User: The target is an Rv3235 family protein from Nocardiopsis: MPRPHPPRRPSAIRHHRIQGAWSPRQVARLAQLTAEVLAGERTPVQVEPLLEPRPYSMLCRRAGAFRERTRPRVLRTWVHPQGPSVAEVAALIGCGRRRRVLAFRLARKDGMWVCTDLETDVGKS

The starting design is an 88-residue minibinder: MKKAFFSFISNKEDLKEAIKRLKKAIRKRMKDGTGSKRVIKVFMRFLISQLLDEEEAKKAFKELERYLKSEDYKKLLEIADKLEAKVD

Predicted complex (target, then binder):
Amino acid sequence: MPRPHPPRRPSAIRHHRIQGAWSPRQVARLAQLTAEVLAGERTPVQVEPLLEPRPYSMLCRRAGAFRERTRPRVLRTWVHPQGPSVAEVAALIGCGRRRRVLAFRLARKDGMWVCTDLETDVGKS
Amino acid sequence: MKKAFFSFISNKEDLKEAIKRLKKAIRKRMKDGTGSKRVIKVFMRFLISQLLDEEEAKKAFKELERYLKSEDYKKLLEIADKLEAKVD
Repeated sequence: MPRPHPPRRPSAIRHHRIQGAWSPRQVARLAQLTAEVLAGERTPVQVEPLLEPRPYSMLCRRAGAFRERTRPRVLRTWVHPQGPSVAEVAALIGCGRRRRVLAFRLARKDGMWVCTDLETDVGKS
Repeated sequence: MKKAFFSFISNKEDLKEAIKRLKKAIRKRMKDGTGSKRVIKVFMRFLISQLLDEEEAKKAFKELERYLKSEDYKKLLEIADKLEAKVD
């Protein structure tokens, strides 16, 4: 009567497959989450697992830097793969009447895509 | 090259805004040394790949790399101006 637990975890099935790590929707979600931190709408710790220490530290220092009081919206993302394990991403963000941009780098590490660099066009580094 | 990228079809309005933000980032860096070098690099690469044919893009990528290394933002702005002309 009881059904077997799903013993096939994603990690057990994922034998270092590269092609499923970051879909366009997941890239847009990362851009949205980081934009929310920059707009002061999201606590940085909520996105920490997605970033390496350096971009995470930048995000923590720049929380709220967009200085708009509206929730940001990712208007567009563009992804440029740089081989099988690296992609560069450009994102256009709507934040009230202002437009902001994000640039970030994704790298595949230990079967997972992680943000290894993140910069924005707002304020001092 | 361009065929291998994950890209959404970009409308002209989005491309125009991306160029505007790119030029602003370049000018900001020229003015007071602020502004993100990564924003300039990544957005320039995206726009080159979207707006220039393969031969032009190849040349532009080499120029981009050179001018980023030499921090020749006046030349980078010239590339951005050429890209802007292609959107219209």

How does it sit on the target?

Model: It lies across the target's strands. On the binder's second helix, Val39, Val42, Phe43 and Phe46 cover a patch including target Trp78, Ala90, Val101 and Ala103, while Arg38 meets an acidic cluster. The first helix contributes Glu17 and Arg21. All structures and outcomes here are computed, with no binding measurements involved.

User: Binder Glu17 rests against target Leu92 and Arg99. Does Glu17Arg improve binding, or is it a liability?

Model: It's predicted to be a major liability, and no reliable pose emerges. Placing a positive charge beside target Arg99 probably causes repulsion.

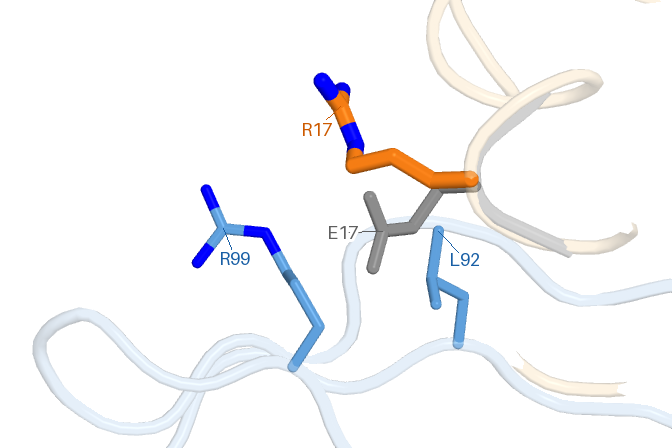
Glu17Arg with target Leu92 and Arg99, showing the old side chain in gray, the new one in orange and target residues in blue. Dashes in these pictures mark polar contacts in a single prediction; only those that persist from model to model count as bonds in the text.

User: Binder Arg21 hydrogen-bonds to target Arg99's backbone, touches Val101 and forms a salt bridge with Asp121. Does Arg21Asp reduce affinity?

Model: Yes, predicted affinity falls sharply, leaving the binder's placement uncertain. Aspartate is probably too short to cover this surface and may repel target Asp121.

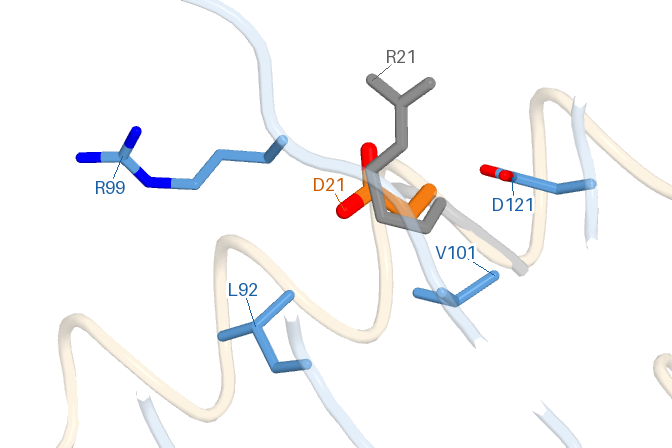
Arg21Asp with target Leu92, Arg99, Val101 and Asp121.

User: Binder Ser10, in a loop, grazes target Arg76 and Trp78. Could you help me understand how Ser10Val affects recognition?

Model: Predicted recognition suffers. Valine makes no lasting contact with the target, and the contacts offer little explanation for the loss.

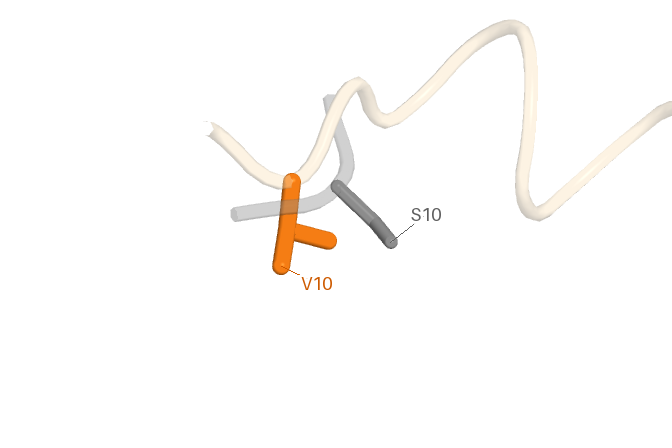
Ser10Val, with no target residue close enough to draw.

User: Binder Arg38 forms salt bridges with target Glu88 and Asp117, lies against Ala103 and has a backbone hydrogen bond to Glu119. Is Arg38Gly a help or a liability?

Model: A severe liability in the prediction, with no dependable pose. Glycine removes the side chain that fills this site, and its flexibility may also loosen the helix.

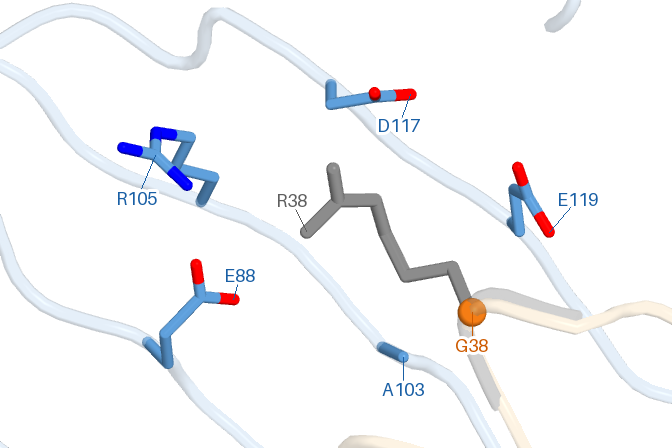
Arg38Gly with target Glu88, Ala103, Arg105, Asp117 and Glu119.

User: Binder Phe6, in a loop, has no stable contact, whereas Phe43 covers target Trp78, Ala90 and Val101. Does Phe6Trp/Phe43Met reduce affinity?

Model: No, predicted affinity seems steady. The new tryptophan stays unengaged, and methionine keeps target Trp78 and Ala90 but loses Val101. The pose shifts, bringing binder Asp14 to target Arg76 and Trp78, which may compensate. Neither substitution is kept.

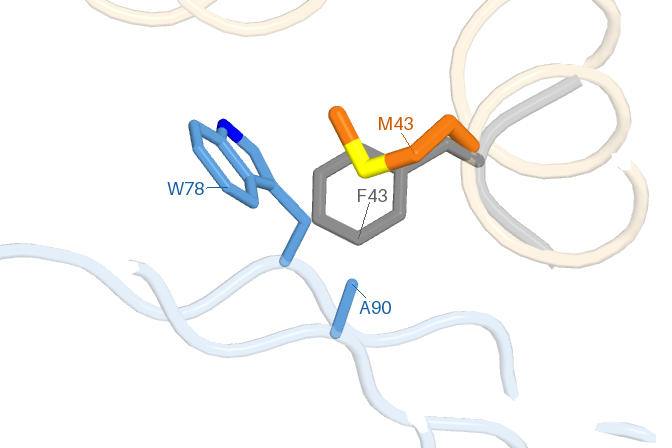
Phe43Met with target Trp78 and Ala90.

User: Binder Phe46 leans on target Trp78 and His80. What does Phe46Lys do to recognition?

Model: Modelled recognition suffers badly, and no convincing pose is found. A flexible, charged lysine is probably a poor replacement for a ring against these aromatic residues.

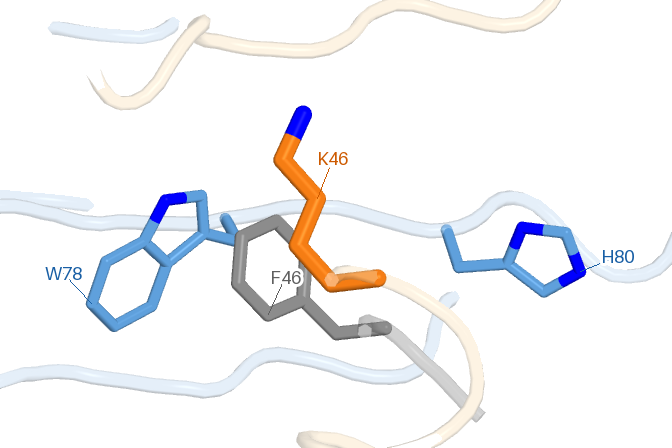
Phe46Lys with target Trp78 and His80.

User: Glu17Asp/Arg38Ala changes both the binder's contact with target Leu92 and Arg99 and its salt bridges to Glu88 and Asp117. Does it improve binding or hinder it?

Model: It's predicted to hinder binding greatly, with no trustworthy pose. Shortening both side chains probably costs packing, though this trial alone cannot divide the blame.

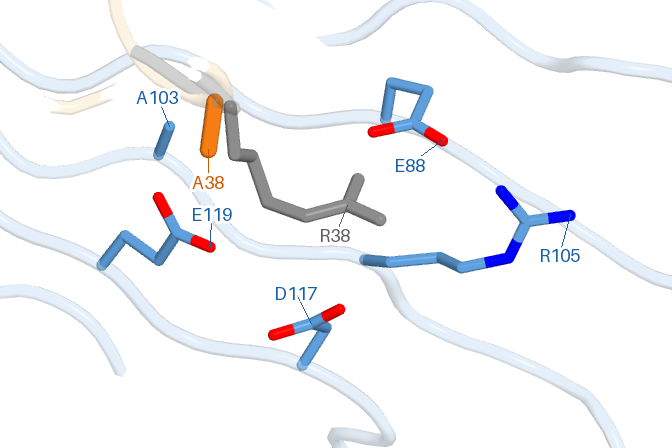
Arg38Ala with target Glu88, Ala103, Arg105, Asp117 and Glu119.

User: Does Glu17Asp alone, at that contact with target Leu92 and Arg99, reduce affinity?

Model: Yes, computed affinity decreases. Aspartate keeps target Leu92 and gains a salt bridge with Arg99, so the contacts don't readily explain it. The loss is milder than the pair's, suggesting that Arg38Ala adds harm of its own.

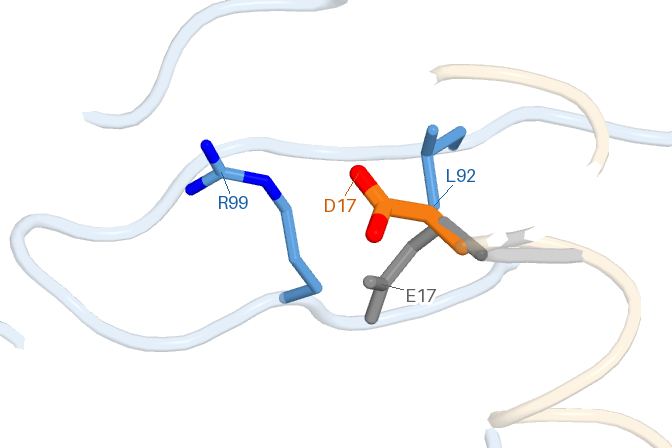
Glu17Asp with target Leu92 and Arg99.

User: How does recognition respond to Glu17Leu, replacing the same glutamate beside target Leu92 and Arg99?

Model: Predicted recognition suffers, and the binder cannot be placed reliably. With arginine and aspartate also faring worse, the position may need both glutamate's reach and its charge.

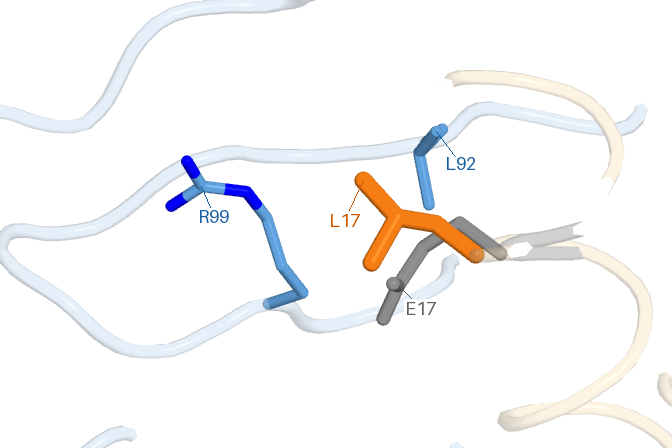
Glu17Leu with target Leu92 and Arg99.

User: Binder Ser7 sits in a loop without a persistent target contact. Is Ser7Trp an improvement or a liability?

Model: It's a predicted liability, and the pose becomes uncertain. Serine has no contact to lose, but the bulky ring may be hard to accommodate. The starting design remains the current lead.

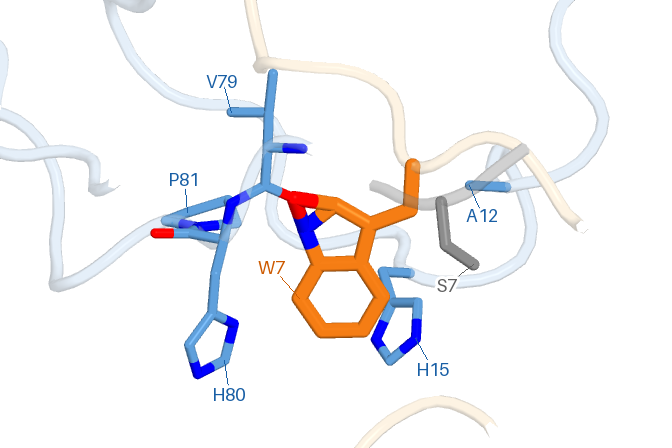
Ser7Trp with target Ala12, His15, Val79, His80 and Pro81.

User: Binder Lys41, on the second helix, has no regular partner on the target. Does Lys41Arg reduce affinity?

Model: No, predicted affinity increases, and this variant becomes the current lead. Arginine has no regular partner either, so the effect seems indirect. The pose shifts: binder Glu13 and Asp14 gain backbone hydrogen bonds to target Arg76 and Trp78 respectively, and Asp14 forms a salt bridge with Arg76. Meanwhile, binder Phe8, Glu17 and Arg21 let go of target Arg76, Arg99 and Val101, in that order.

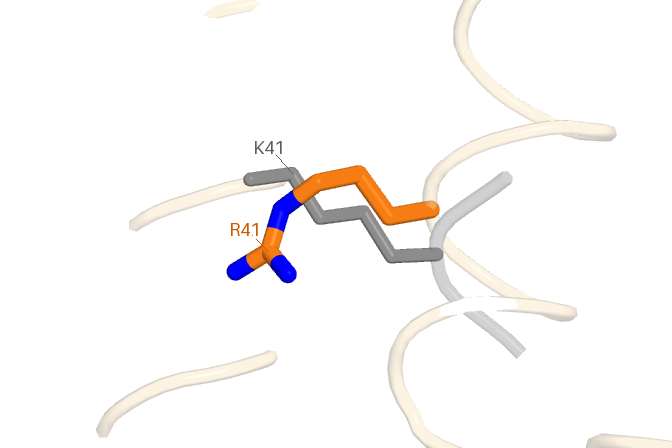
Lys41Arg, with no target residue close enough to draw.

User: With Lys41Arg carried forward, binder Lys2 lies in a loop with no stable contact. What is the effect of Lys2Tyr on recognition?

Model: Modelled recognition suffers greatly. Tyrosine reaches target Pro81 and Gly83, and binder Phe5 meets target Trp22 as the pose moves. The added contacts may come at the price of a poorer overall fit.

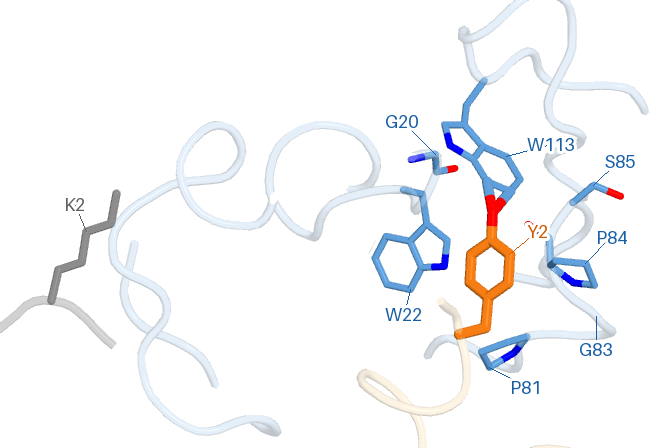
Lys2Tyr with target residues including Trp22, Pro81 and Gly83.

User: In the current lead, binder Phe6 is unengaged and Glu17 touches target Trp78 and Leu92. Does Phe6Ile/Glu17Gln help binding or hurt it?

Model: It's predicted to hurt badly. Isoleucine meets target Pro24, and glutamine lies against Leu92 and Arg99. The binder shifts, losing the backbone hydrogen bonds from its Glu13 and Asp14 and bringing its Arg21 near the like-charged target Arg100. Those changes may explain the loss, but neither substitution is isolated.

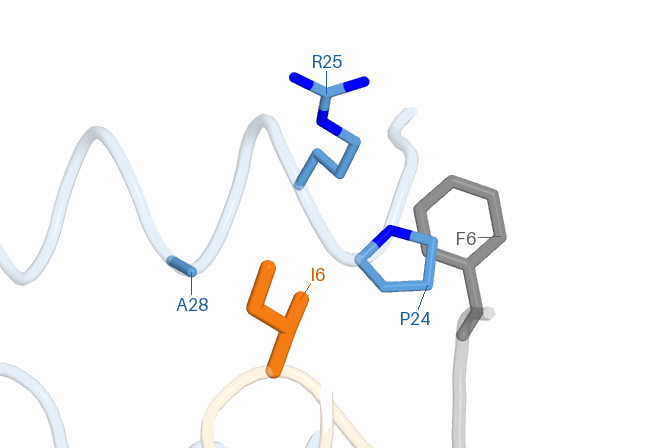
Phe6Ile with target Pro24, Arg25 and Ala28.

User: In the binder's loops, Phe8 now lacks a lasting contact and Gly35 just brushes target Asp121. Does Phe8Val/Gly35Tyr lower affinity?

Model: Yes, expected affinity drops. Valine finds no partner, while tyrosine settles against target Asp121. In the altered pose, hydrogen bonds from binder Lys28 to target Asp121 and from binder Arg38 to target Glu119 disappear. Tyrosine may crowd this region, although either substitution could be responsible.

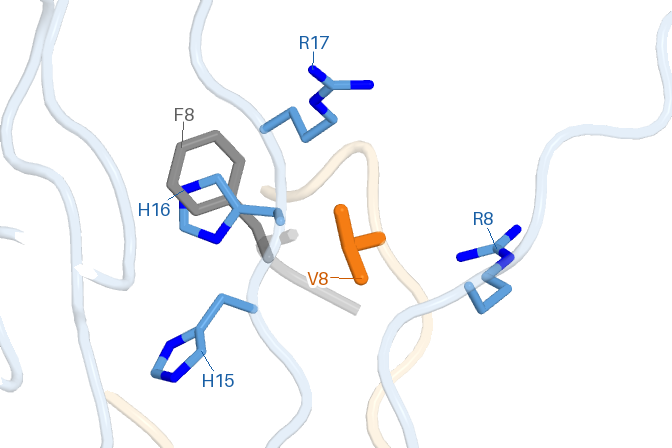
Phe8Val with target Arg8, His15, His16 and Arg17.

User: Binder Phe46 now rests on target Trp78. Could you explain how Phe46Tyr affects recognition?

Model: Predicted recognition looks essentially the same, and the current lead stands. Tyrosine keeps target Trp78 despite a shift in pose. Set beside the lysine result, this suggests that an aromatic ring suits the position.

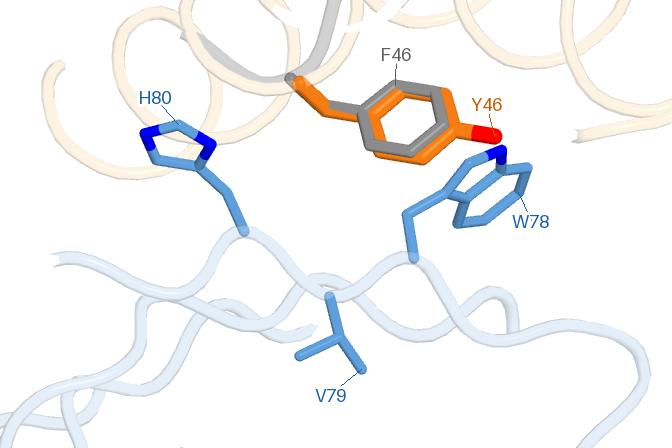
Phe46Tyr with target Trp78, Val79 and His80.

User: Binder Arg21 now touches target Leu92, while Arg38 still pairs with target Glu88 and Asp117 and contacts Ala103 and Glu119. Does Arg21Tyr/Arg38Met improve binding, or is it a liability?

Model: It greatly improves predicted binding, and both substitutions join Lys41Arg in the current lead. Tyrosine covers target Leu92 and Val101, while methionine lies along Ala103, Phe104, Arg105, Asp117 and Glu119. As the pose adjusts, salt bridges form between binder Glu17 and target Arg76, and between binder Arg45 and target Glu88.

Given the earlier aspartate, glycine and alanine results, these sites may value side chains large enough to pack more than positive charge. Neither substitution can be credited alone.

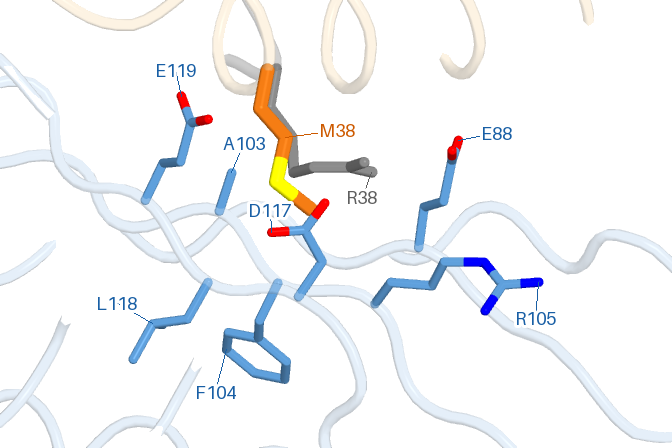
Arg38Met with target residues including Ala103, Phe104, Arg105, Asp117 and Glu119.

User: Binder Phe6 still has no consistent contact. Does Phe6Ala reduce affinity?

Model: No, computed affinity seems steady. Alanine is equally unengaged, suggesting that the ring contributes little here. The current lead is unchanged.

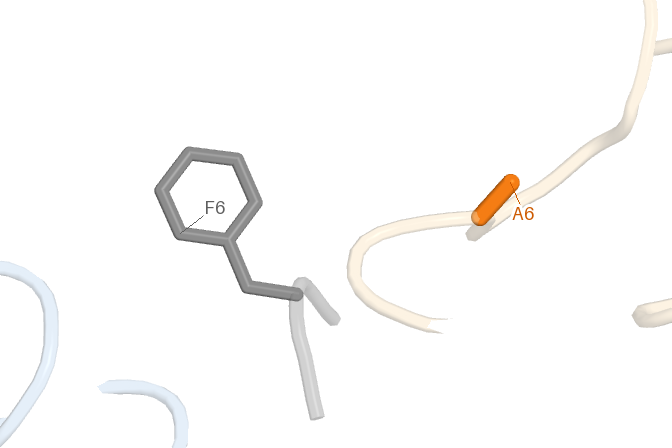
Phe6Ala, with no target residue close enough to draw.

User: Neither binder Phe8 in the loop nor Lys16 on the first helix holds a target contact. How does Phe8Gln/Lys16Glu affect recognition?

Model: Modelled recognition is much the same, and the pair is not kept. Neither new residue engages the target. With a change in pose, binder Phe5 reaches target Trp113 and binder Phe6 reaches target Ser23 and Val27, perhaps offsetting the loss of binder Glu17's salt bridge to target Arg76.

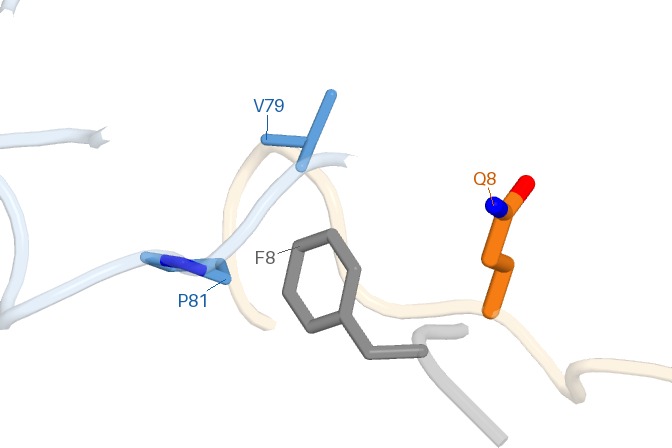
Phe8Gln with target Val79 and Pro81.

User: Which design comes out best overall?

Model: The one carrying Arg21Tyr/Arg38Met/Lys41Arg. It is predicted to bind far better than the start, and its interface is modelled with confidence.

Its sequence is: MKKAFFSFISNKEDLKEAIKYLKKAIRKRMKDGTGSKMVIRVFMRFLISQLLDEEEAKKAFKELERYLKSEDYKKLLEIADKLEAKVD

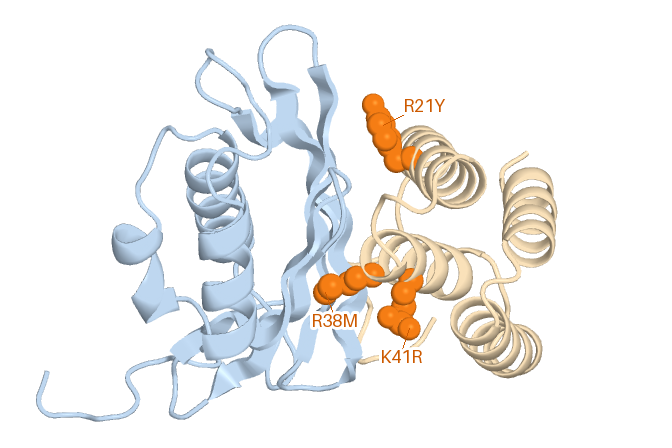
The whole final complex, with the target pale blue, the binder pale orange and the side chains of Arg21Tyr/Arg38Met/Lys41Arg as orange spheres.

User: What does this target want from a binder?

Model: The predictions favor hydrophobic packing across its strands. Binder Val39, Val42 and Phe43 cover the area around target Ala90, Val101 and Ala103, and either phenylalanine or tyrosine at binder position 46 suits target Trp78. Large, uncharged residues do well together at binder positions 21 and 38: tyrosine over target Leu92 and Val101, and methionine along target Ala103 to Arg105.

Polar contacts surround that core. Binder Asp14 and Glu17 pair with target Arg76, with glutamate preferred over every replacement tried at position 17. Binder Arg45 pairs with target Glu88, while binder Lys28, Ser36 and Ser49 hydrogen-bond to target Asp121's backbone, Glu119 and His80 respectively, though no trial changes those four binder residues.

The predictions argue against tiny side chains at binder position 38, charge reversal at 17 or 21, and lysine at 46. Adding bulk to the binder's N-terminal loop brings no predicted benefit, even where it creates new contacts.